# Editing a minibinder against an SCP2 domain-containing protein

The target is an SCP2 domain-containing protein from Hortaea werneckii: MSLKEDAWPSSAGFDLIADALKDDAQKQDAIKKGGNIFAFTLKNDQGKEESWHIDLKETGTVGKGLAPQGKKPGVTLVLSDVEFAKLISGKANAQNMFMQGKLKIKGNMMAATKLGPILEKAQSKAKL

The starting design is an 89-residue minibinder: PSREEIREDLREKQKEFEDALIENTYSEIKKILDASGDEELKRRLMRRFKRIVAMFNAGELSLEETVREFEDILAEMERELGDVERYLQ

In silico complex, binder last:
Amino acid sequence: MSLKEDAWPSSAGFDLIADALKDDAQKQDAIKKGGNIFAFTLKNDQGKEESWHIDLKETGTVGKGLAPQGKKPGVTLVLSDVEFAKLISGKANAQNMFMQGKLKIKGNMMAATKLGPILEKAQSKAKL
Amino acid sequence: PSREEIREDLREKQKEFEDALIENTYSEIKKILDASGDEELKRRLMRRFKRIVAMFNAGELSLEETVREFEDILAEMERELGDVERYLQ
């Protein structure tokens, strides 16, 4: 089932990350390096919000919502759909986006600083 | 903007990030320790946290070293309290 939602064009990136994590070696490496459940709450151009997660603490899976069933995210990144596209394509990083007021971080801010390298590695399979 | 203005702006942005990271980490640790009810652990780890921040501000620790020290505090909280997520809302 696709994770993409048309009203959030950058959400296609979640499908590509999920595909990259089908490789067990990449999945285990991402879990080791991430060590957390990362939630992303994206605001689209109509002001509506929707959430996806990447579980790099245990399952190495990507899904809708803040976390897998019965779990809670360790860190939630709140940003616009357009800014998320820049983040996953490597055109911006979480630290700079935070400093520019384009990203709000809830929870473990230290974990959020580790996202760039993880996403860049997955981006060899992602198309954004 | 001049080269000097660019350098000054970057320094200010880096300082803002460092301050935000320290404040965020303080808030997370305090929330867990407050919810735990373990006043002795809270006193010990909050004192350690403040010492780490003082060392960073004095230039004795790099940001990377400071983050590692904070991660050590979080690891100790996990050992002492178990799954700390149960204390977060």
């Amino acid at each position: 089932m696709s994770l993409k939602e048309d009203a959030w064009p950058s959400s296609a990136g979640f499908d590509l990350i999920a595909d990259a994590l089908k490789d067990d070696a990449q999945k285990q490496d991402a879990i080791k390096k991430g060590g957390n459940i990362f939630a992303f709450t994206l605001k689209n151009d109509q002001g509506k919000e929707e959430s996806w997660h990447i579980d790099l603490k245990e399952t190495g899976t990507v899904g809708k919502g803040l976390a897998p069933q019965g779990k809670k995210p360790g860190v939630t990144l709140v940003l616009s759909d357009v800014e998320f596209a820049k983040l996953i394509s490597g055109k911006a990083n979480a630290q700079n986006m935070f400093m520019q007021g384009k990203l709000k971080i809830k929870g473990n801010m230290m974990a959020a600083t580790k996202l760039g390298p993880i996403l860049e590695k997955a981006q060899s399979k992602a198309k954004l | 903007p001049s080269r000097e203005e660019i350098r000054e702006d970057l320094r200010e942005k880096q300082k803002e990030f460092e301050d935000a990271l320290i404040e965020n980490t303080y808030s997370e640790i305090k929330k867990i320790l407050d919810a735990s009810g373990d006043e002795e652990l809270k006193r010990r780890l909050m004192r350690r946290f403040k010492r780490i921040v003082a060392m960073f501000n004095a230039g004795e620790l790099s940001l990377e070293e400071t983050v590692r020290e904070f991660e050590d505090i979080l690891a100790e909280m996990e050992r002492e309290l178990g799954d700390v997520e149960r204390y977060l809302q």

The site is rich in methionine. The target's Phe98, Met99, Met109 and Met110 form a greasy helical patch, bordered by Gln95, Lys114 and a loop carrying Gly107 and Asn108. The binder lays helix 1 across this patch and brings helix 3 against the target's Met110. All structures and binding effects here are computed, and only experiments could confirm them.

1. Leu21Ser, Phe70Leu and Leu88Ile together are expected to hurt. In the starting binder, Leu21 on helix 1 rests on target Met109 and Met110, Phe70 on helix 3 also meets Met110, and Leu88 in the tail grazes target Lys72. The variant has no reliable pose, but a small polar serine plausibly covers the methionines poorly.

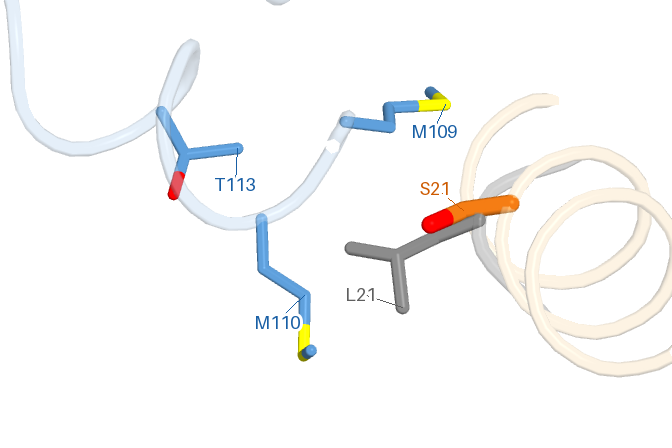
Leu21Ser laid onto the earlier pose, with the old side chain gray, the new one orange and target Met109, Met110 and Thr113 blue. These views use one predicted model apiece and draw its polar contacts as dashes; the discussion ignores those that don't recur across predictions.

2. With Glu28Trp and Glu71Gln, computed binding goes down. Binder Glu28 lies against target Gly107, while Glu71 touches target Met110 and forms a salt bridge with Lys114. Glutamine lacks the charge for that bridge, though the pose is uncertain and either edit could be responsible.

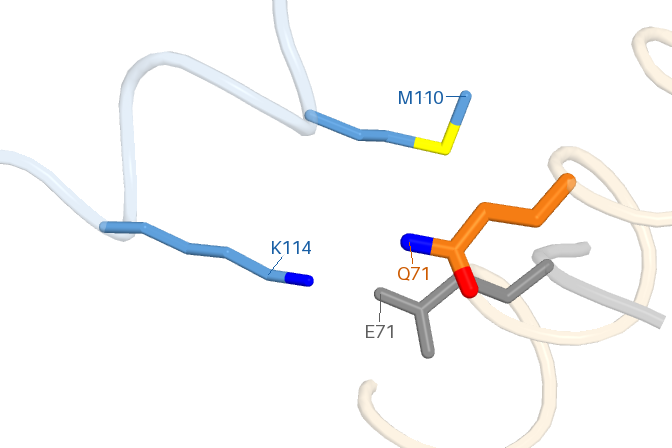
Glu71Gln beside target Met110 and Lys114.

3. Lys13Tyr with Glu71Phe is less likely to bind, by the model. Aromatic rings replace a helix 1 lysine lying on target Met99 and the acidic partner of target Lys114. No dependable pose emerges, and the missing charge is again a suspect.

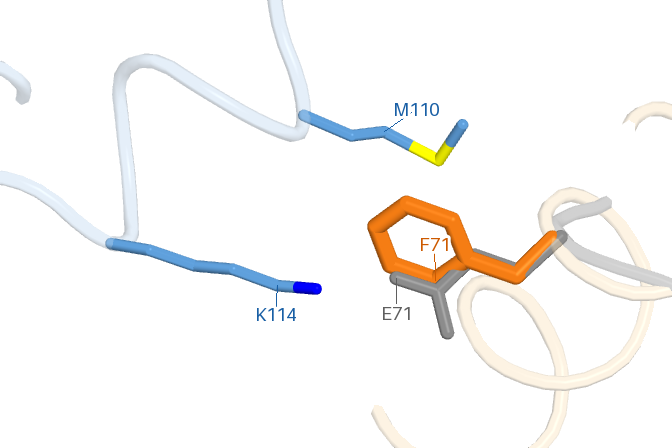
Glu71Phe laid onto the earlier pose, near target Met110 and Lys114.

4. Combining Leu21Val, Asn24Lys and Glu71Ile is expected to hurt. The binder's Asn24 hydrogen-bonds to the backbone of target Gly107 and Met109, a geometry a long lysine is unlikely to reproduce. With the other contacts also altered and the pose unresolved, the causes cannot be separated.

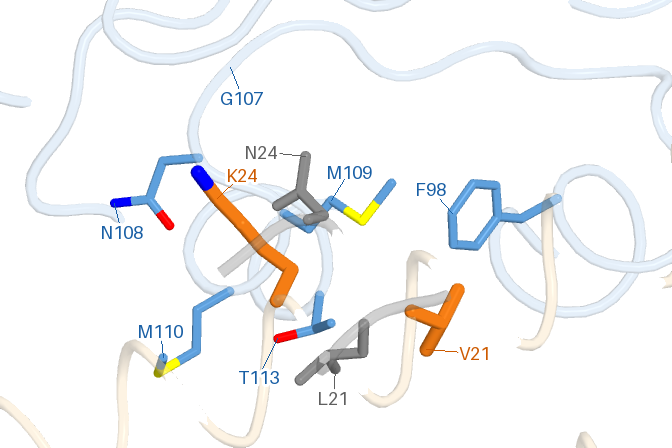
Asn24Lys and Leu21Val, with target residues including Gly107, Met109 and Met110.

5. Leu21Arg and Leu74Ile lower computed binding. Binder Leu74, on helix 3, only brushes target Asn108 and Met110, whereas Leu21 sits against the methionines. Putting a charge there seems the likelier problem, although the model cannot place this variant with confidence.

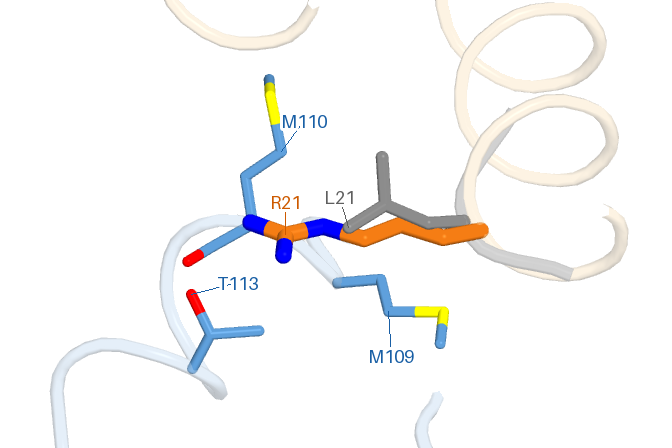
Leu21Arg laid onto the earlier pose, facing target Met109, Met110 and Thr113.

6. Gln14Ala plus Leu21Thr makes binding less likely, by the model. Alanine cannot keep the hydrogen bond from binder Gln14 to target Gln95, and threonine is shorter and more polar than leucine. Both may matter, but there is no trustworthy pose to check.

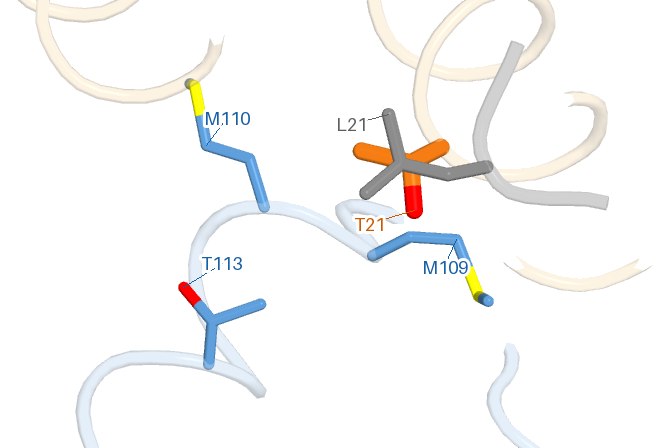
Leu21Thr with target Met109, Met110 and Thr113.

7. Val67Leu, Glu71Asp and Gln89Met are expected to hurt. Binder Val67 contacts target Met110, and the terminal Gln89 skims target Lys72. Aspartate keeps the charge at position 71 but may fall short of target Lys114. The pose is again uncertain, and the starting design remains the current lead.

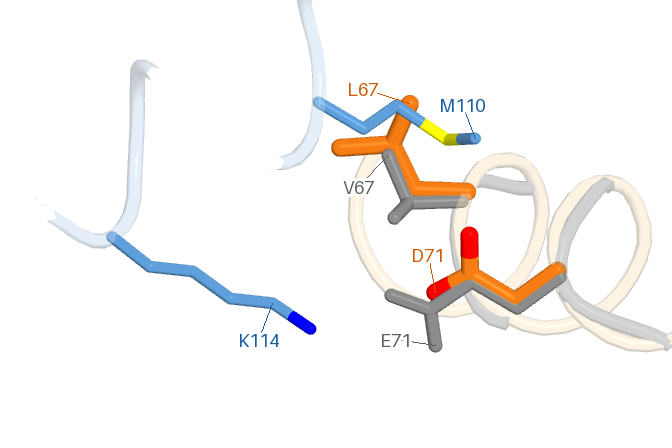
Glu71Asp and Val67Leu laid onto the earlier pose, by target Met110 and Lys114.

8. With Glu28Tyr and Val67Leu, computed binding goes up sharply. The tyrosine lies against target Asn108 as well as Gly107, and the leucine keeps the contact with target Met110. Elsewhere, binder Leu21 now reaches target Thr113, and binder Glu85 meets target Gly74. A flat ring may suit the exposed loop backbone, and leucine may fit the methionine more snugly, but neither edit is isolated. This becomes the current lead.

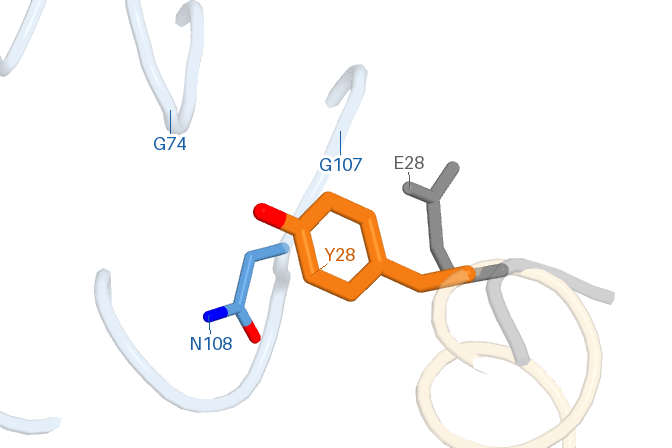
Glu28Tyr beside target Gly74, Gly107 and Asn108.

9. Leu21Ile with Glu71Asn is far less likely to bind, by the model, and has no reliable pose. Isoleucine changes the shape presented to target Met109, Met110 and Thr113, while asparagine cannot form the salt bridge to target Lys114. Either could contribute.

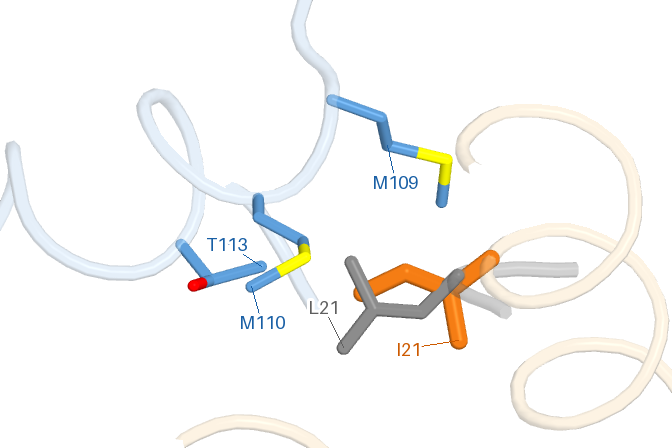
Leu21Ile with target Met109, Met110 and Thr113.

10. Leu63Phe and Glu64Lys leave computed binding about the same. Neither helix 3 position holds a steady target contact before or after, which may explain the tolerance. Binder Leu21 loses touch with target Thr113 at no apparent cost, and the edits are not kept.

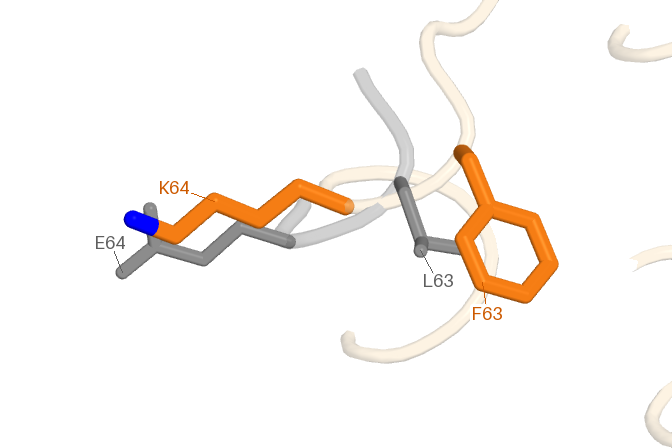
Leu63Phe and Glu64Lys, with no target residue close enough to draw.

11. Leu67Val, Leu74Ile and Glu80Arg are expected to hurt badly. Binder positions 67 and 74 still touch target Met110, now joined by binder Thr25, and position 80 stays off the interface. Binder Leu21 loses target Thr113, but that was harmless in variant 10. The contacts explain little, though undoing the leucine at 67 may loosen the fit.

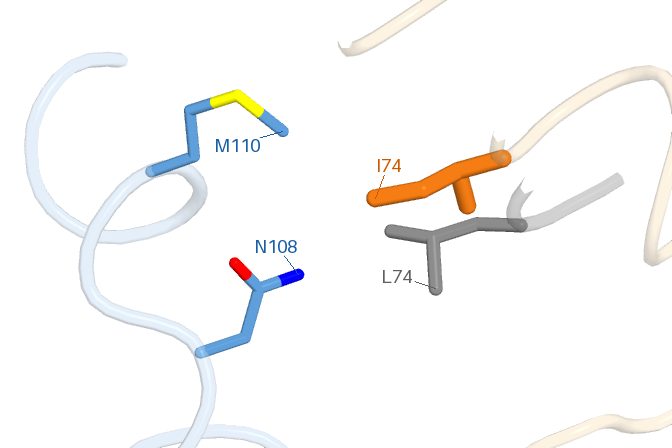
Leu74Ile near target Asn108 and Met110.

12. After Lys13Leu and Gln89Arg, computed binding falls. The leucine settles on target Met99, which the lysine only grazes in the current lead, while the binder's last residue loses its faint contact with target Lys72. Repulsion between arginine and that target lysine is one possible cause.

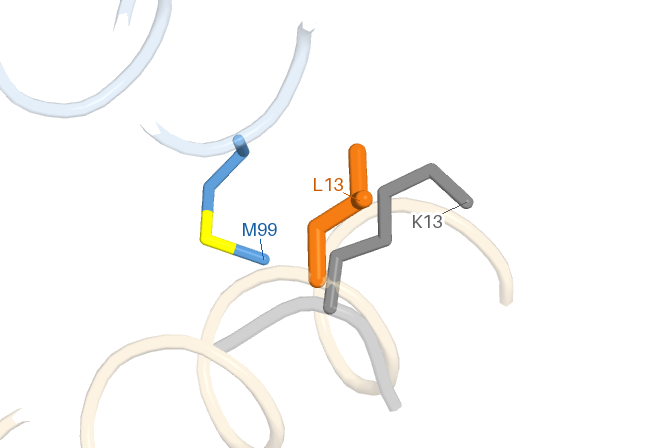
Lys13Leu beside target Met99.

13. Lys31Glu and Arg86Glu are expected to help. Position 31 on helix 1 has no steady contact either way. In the binder's tail, Glu86 brushes target Gly70 and Lys72, where arginine brushed only Lys72, and binder Leu74 eases off target Met110. These small shifts suggest that the benefit comes from charge, with a more acidic binder suiting the target's nearby lysines. Both edits join the current lead.

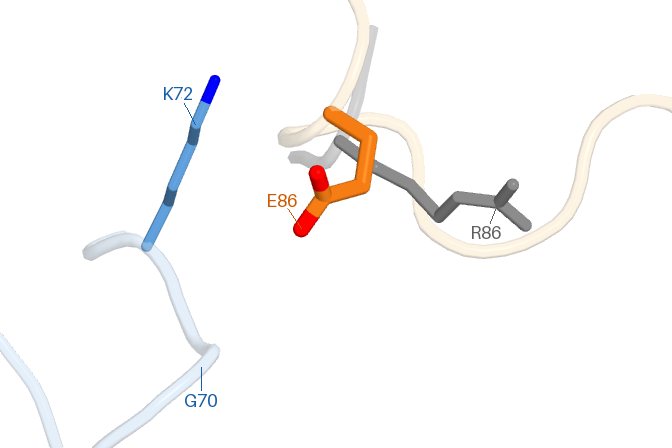
Arg86Glu near target Gly70 and Lys72.

14. Glu16Asp with Leu21Ile is less likely to bind, by the model. The shorter acid on helix 1 loses a light touch on target Met99. Isoleucine still meets target Met109 and Met110, so any cost at position 21 probably comes from its different branching.

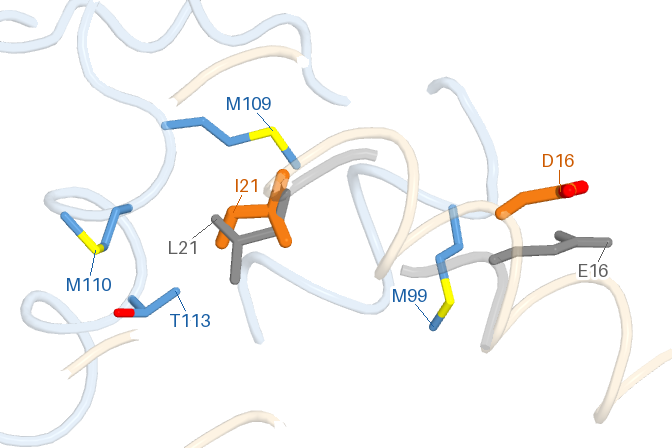
Leu21Ile and Glu16Asp with target Met99, Met109, Met110 and Thr113.

15. Leu63Phe, Val84Ile and Leu88Val raise computed binding. Binder positions 63 and 84 make no lasting target contact, and position 88 keeps its backbone hydrogen bond to target Lys72. Binder Leu74 returns to target Met110, hinting at a subtle repacking, but the edited residues' own contacts do not explain the gain. All three are carried forward.

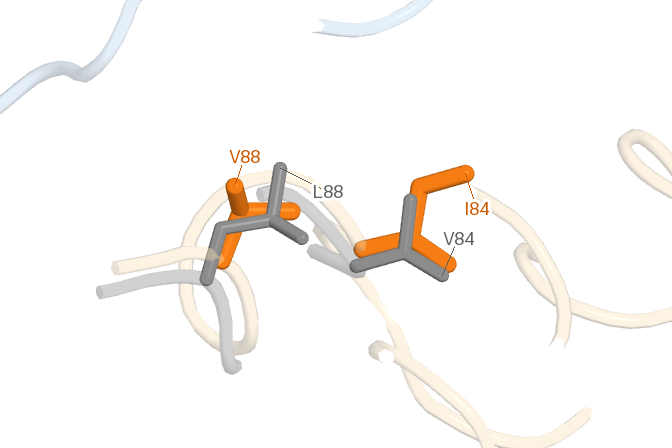
Leu88Val and Val84Ile, with no target residue close enough to draw.

16. With Tyr28Val and Glu86Arg, computed binding drops steeply. Valine hardly reaches target Gly107 and Asn108, which the tyrosine covered, and arginine puts positive charge back near target Lys72. This fits the readings of variants 8 and 13 without showing which matters more.

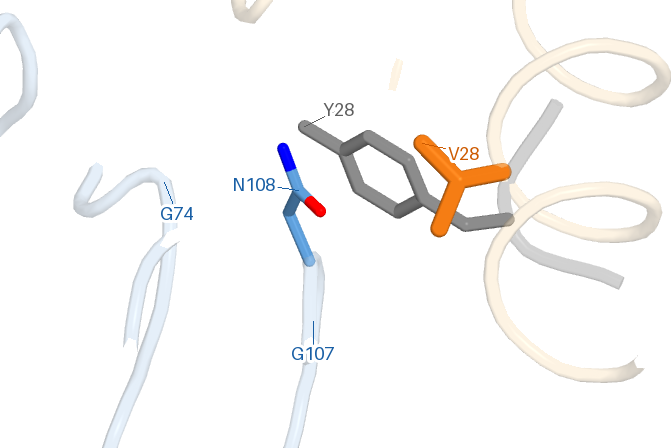
Tyr28Val beside target Gly74, Gly107 and Asn108.

17. Ala20Ser, Leu21Ala and Leu67Phe make binding far less likely, by the model. Serine still touches target Phe98, and phenylalanine reaches target Thr113 as well as Met110. Alanine at 21 keeps target Met109 but loses Met110, possibly leaving a gap in the middle of the interface.

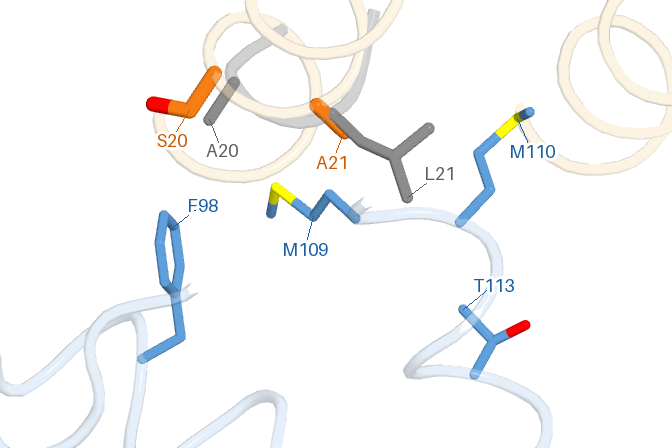
Leu21Ala and Ala20Ser with target Phe98, Met109, Met110 and Thr113.

18. Glu16Arg and Leu74Met are expected to make little difference. Arginine leans on target Met99 as glutamate did, suggesting that this contact depends little on charge. Methionine only skims target Asn108 and Met110, where leucine sat against Met110. The current lead stands.

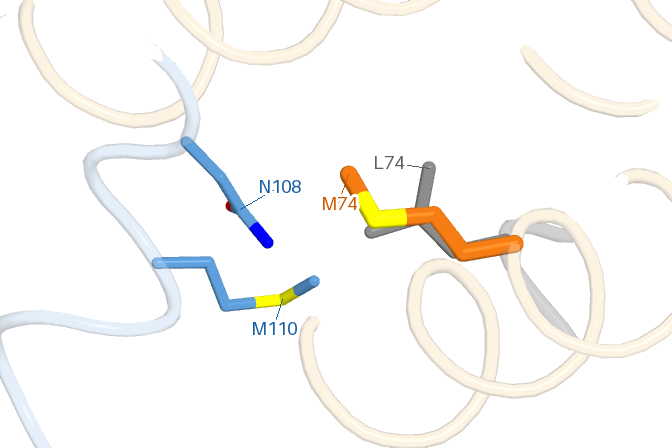
Leu74Met near target Asn108 and Met110.

19. With Glu16Asp and Phe70Leu, computed binding holds about level, and neither edit is kept. Aspartate draws back from target Met99, while leucine maintains the contact with target Met110. Their tolerance here points toward position 21 as the trouble in variants 1 and 14, although the backgrounds differ.

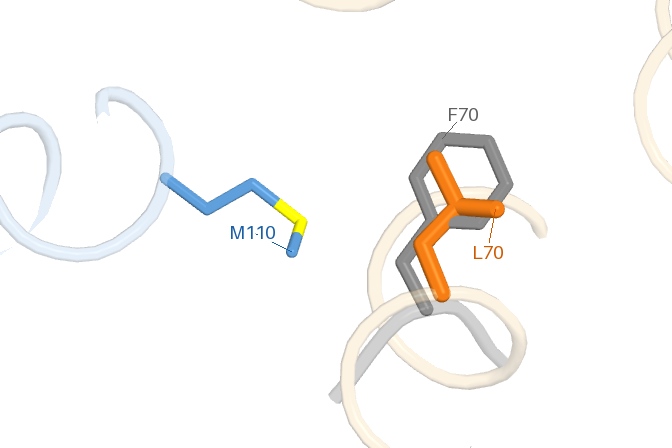
Phe70Leu beside target Met110.

The best design overall is variant 15, which carries Glu28Tyr, Lys31Glu, Leu63Phe, Val67Leu, Val84Ile, Arg86Glu and Leu88Val. It has a confidently predicted interface and, by the model, is far more likely to bind than the start.

Its sequence is: PSREEIREDLREKQKEFEDALIENTYSYIKEILDASGDEELKRRLMRRFKRIVAMFNAGELSFEETLREFEDILAEMERELGDIEEYVQ

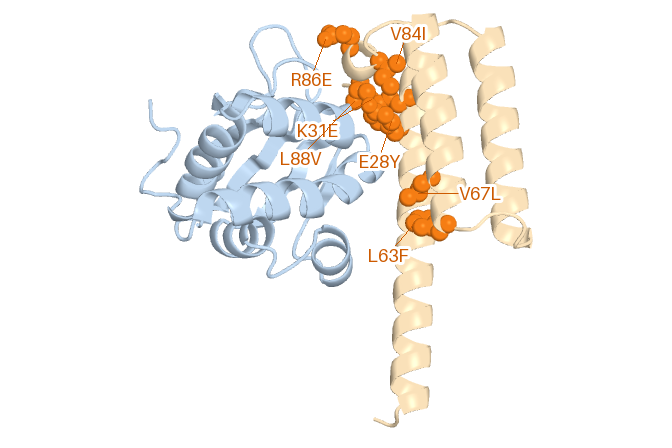
The final complex, with the target pale blue, the binder pale orange and side chains that differ from the start as orange spheres.

The predictions favor a close hydrophobic fit around the target's methionines. Binder Leu21 spans target Met109 and Met110, while binder Thr25, Leu67, Phe70 and Leu74 surround Met110. Binder Phe17 and Ala20 cover target Phe98, and Tyr28 lies along the target's Gly107 and Asn108.

Polar contacts frame this core. Binder Gln14 bonds to target Gln95, Asn24 to the target backbone, and Glu71 to target Lys114. The binder's Glu78, Asp83 and Glu85, never edited, form salt bridges with target Lys57, and its Val88 makes a backbone hydrogen bond with target Lys72.

Because edits always come in groups, preferences at single positions remain inferences. The predictions favor keeping leucine at binder positions 21 and 67, tyrosine at 28, glutamate at 71 and an acidic tail, with more freedom at 16 and 70. They argue against replacing Leu21 or Glu71 even with close relatives, shrinking 28 or 67 to valine, or placing arginine in the tail near the target's Lys72.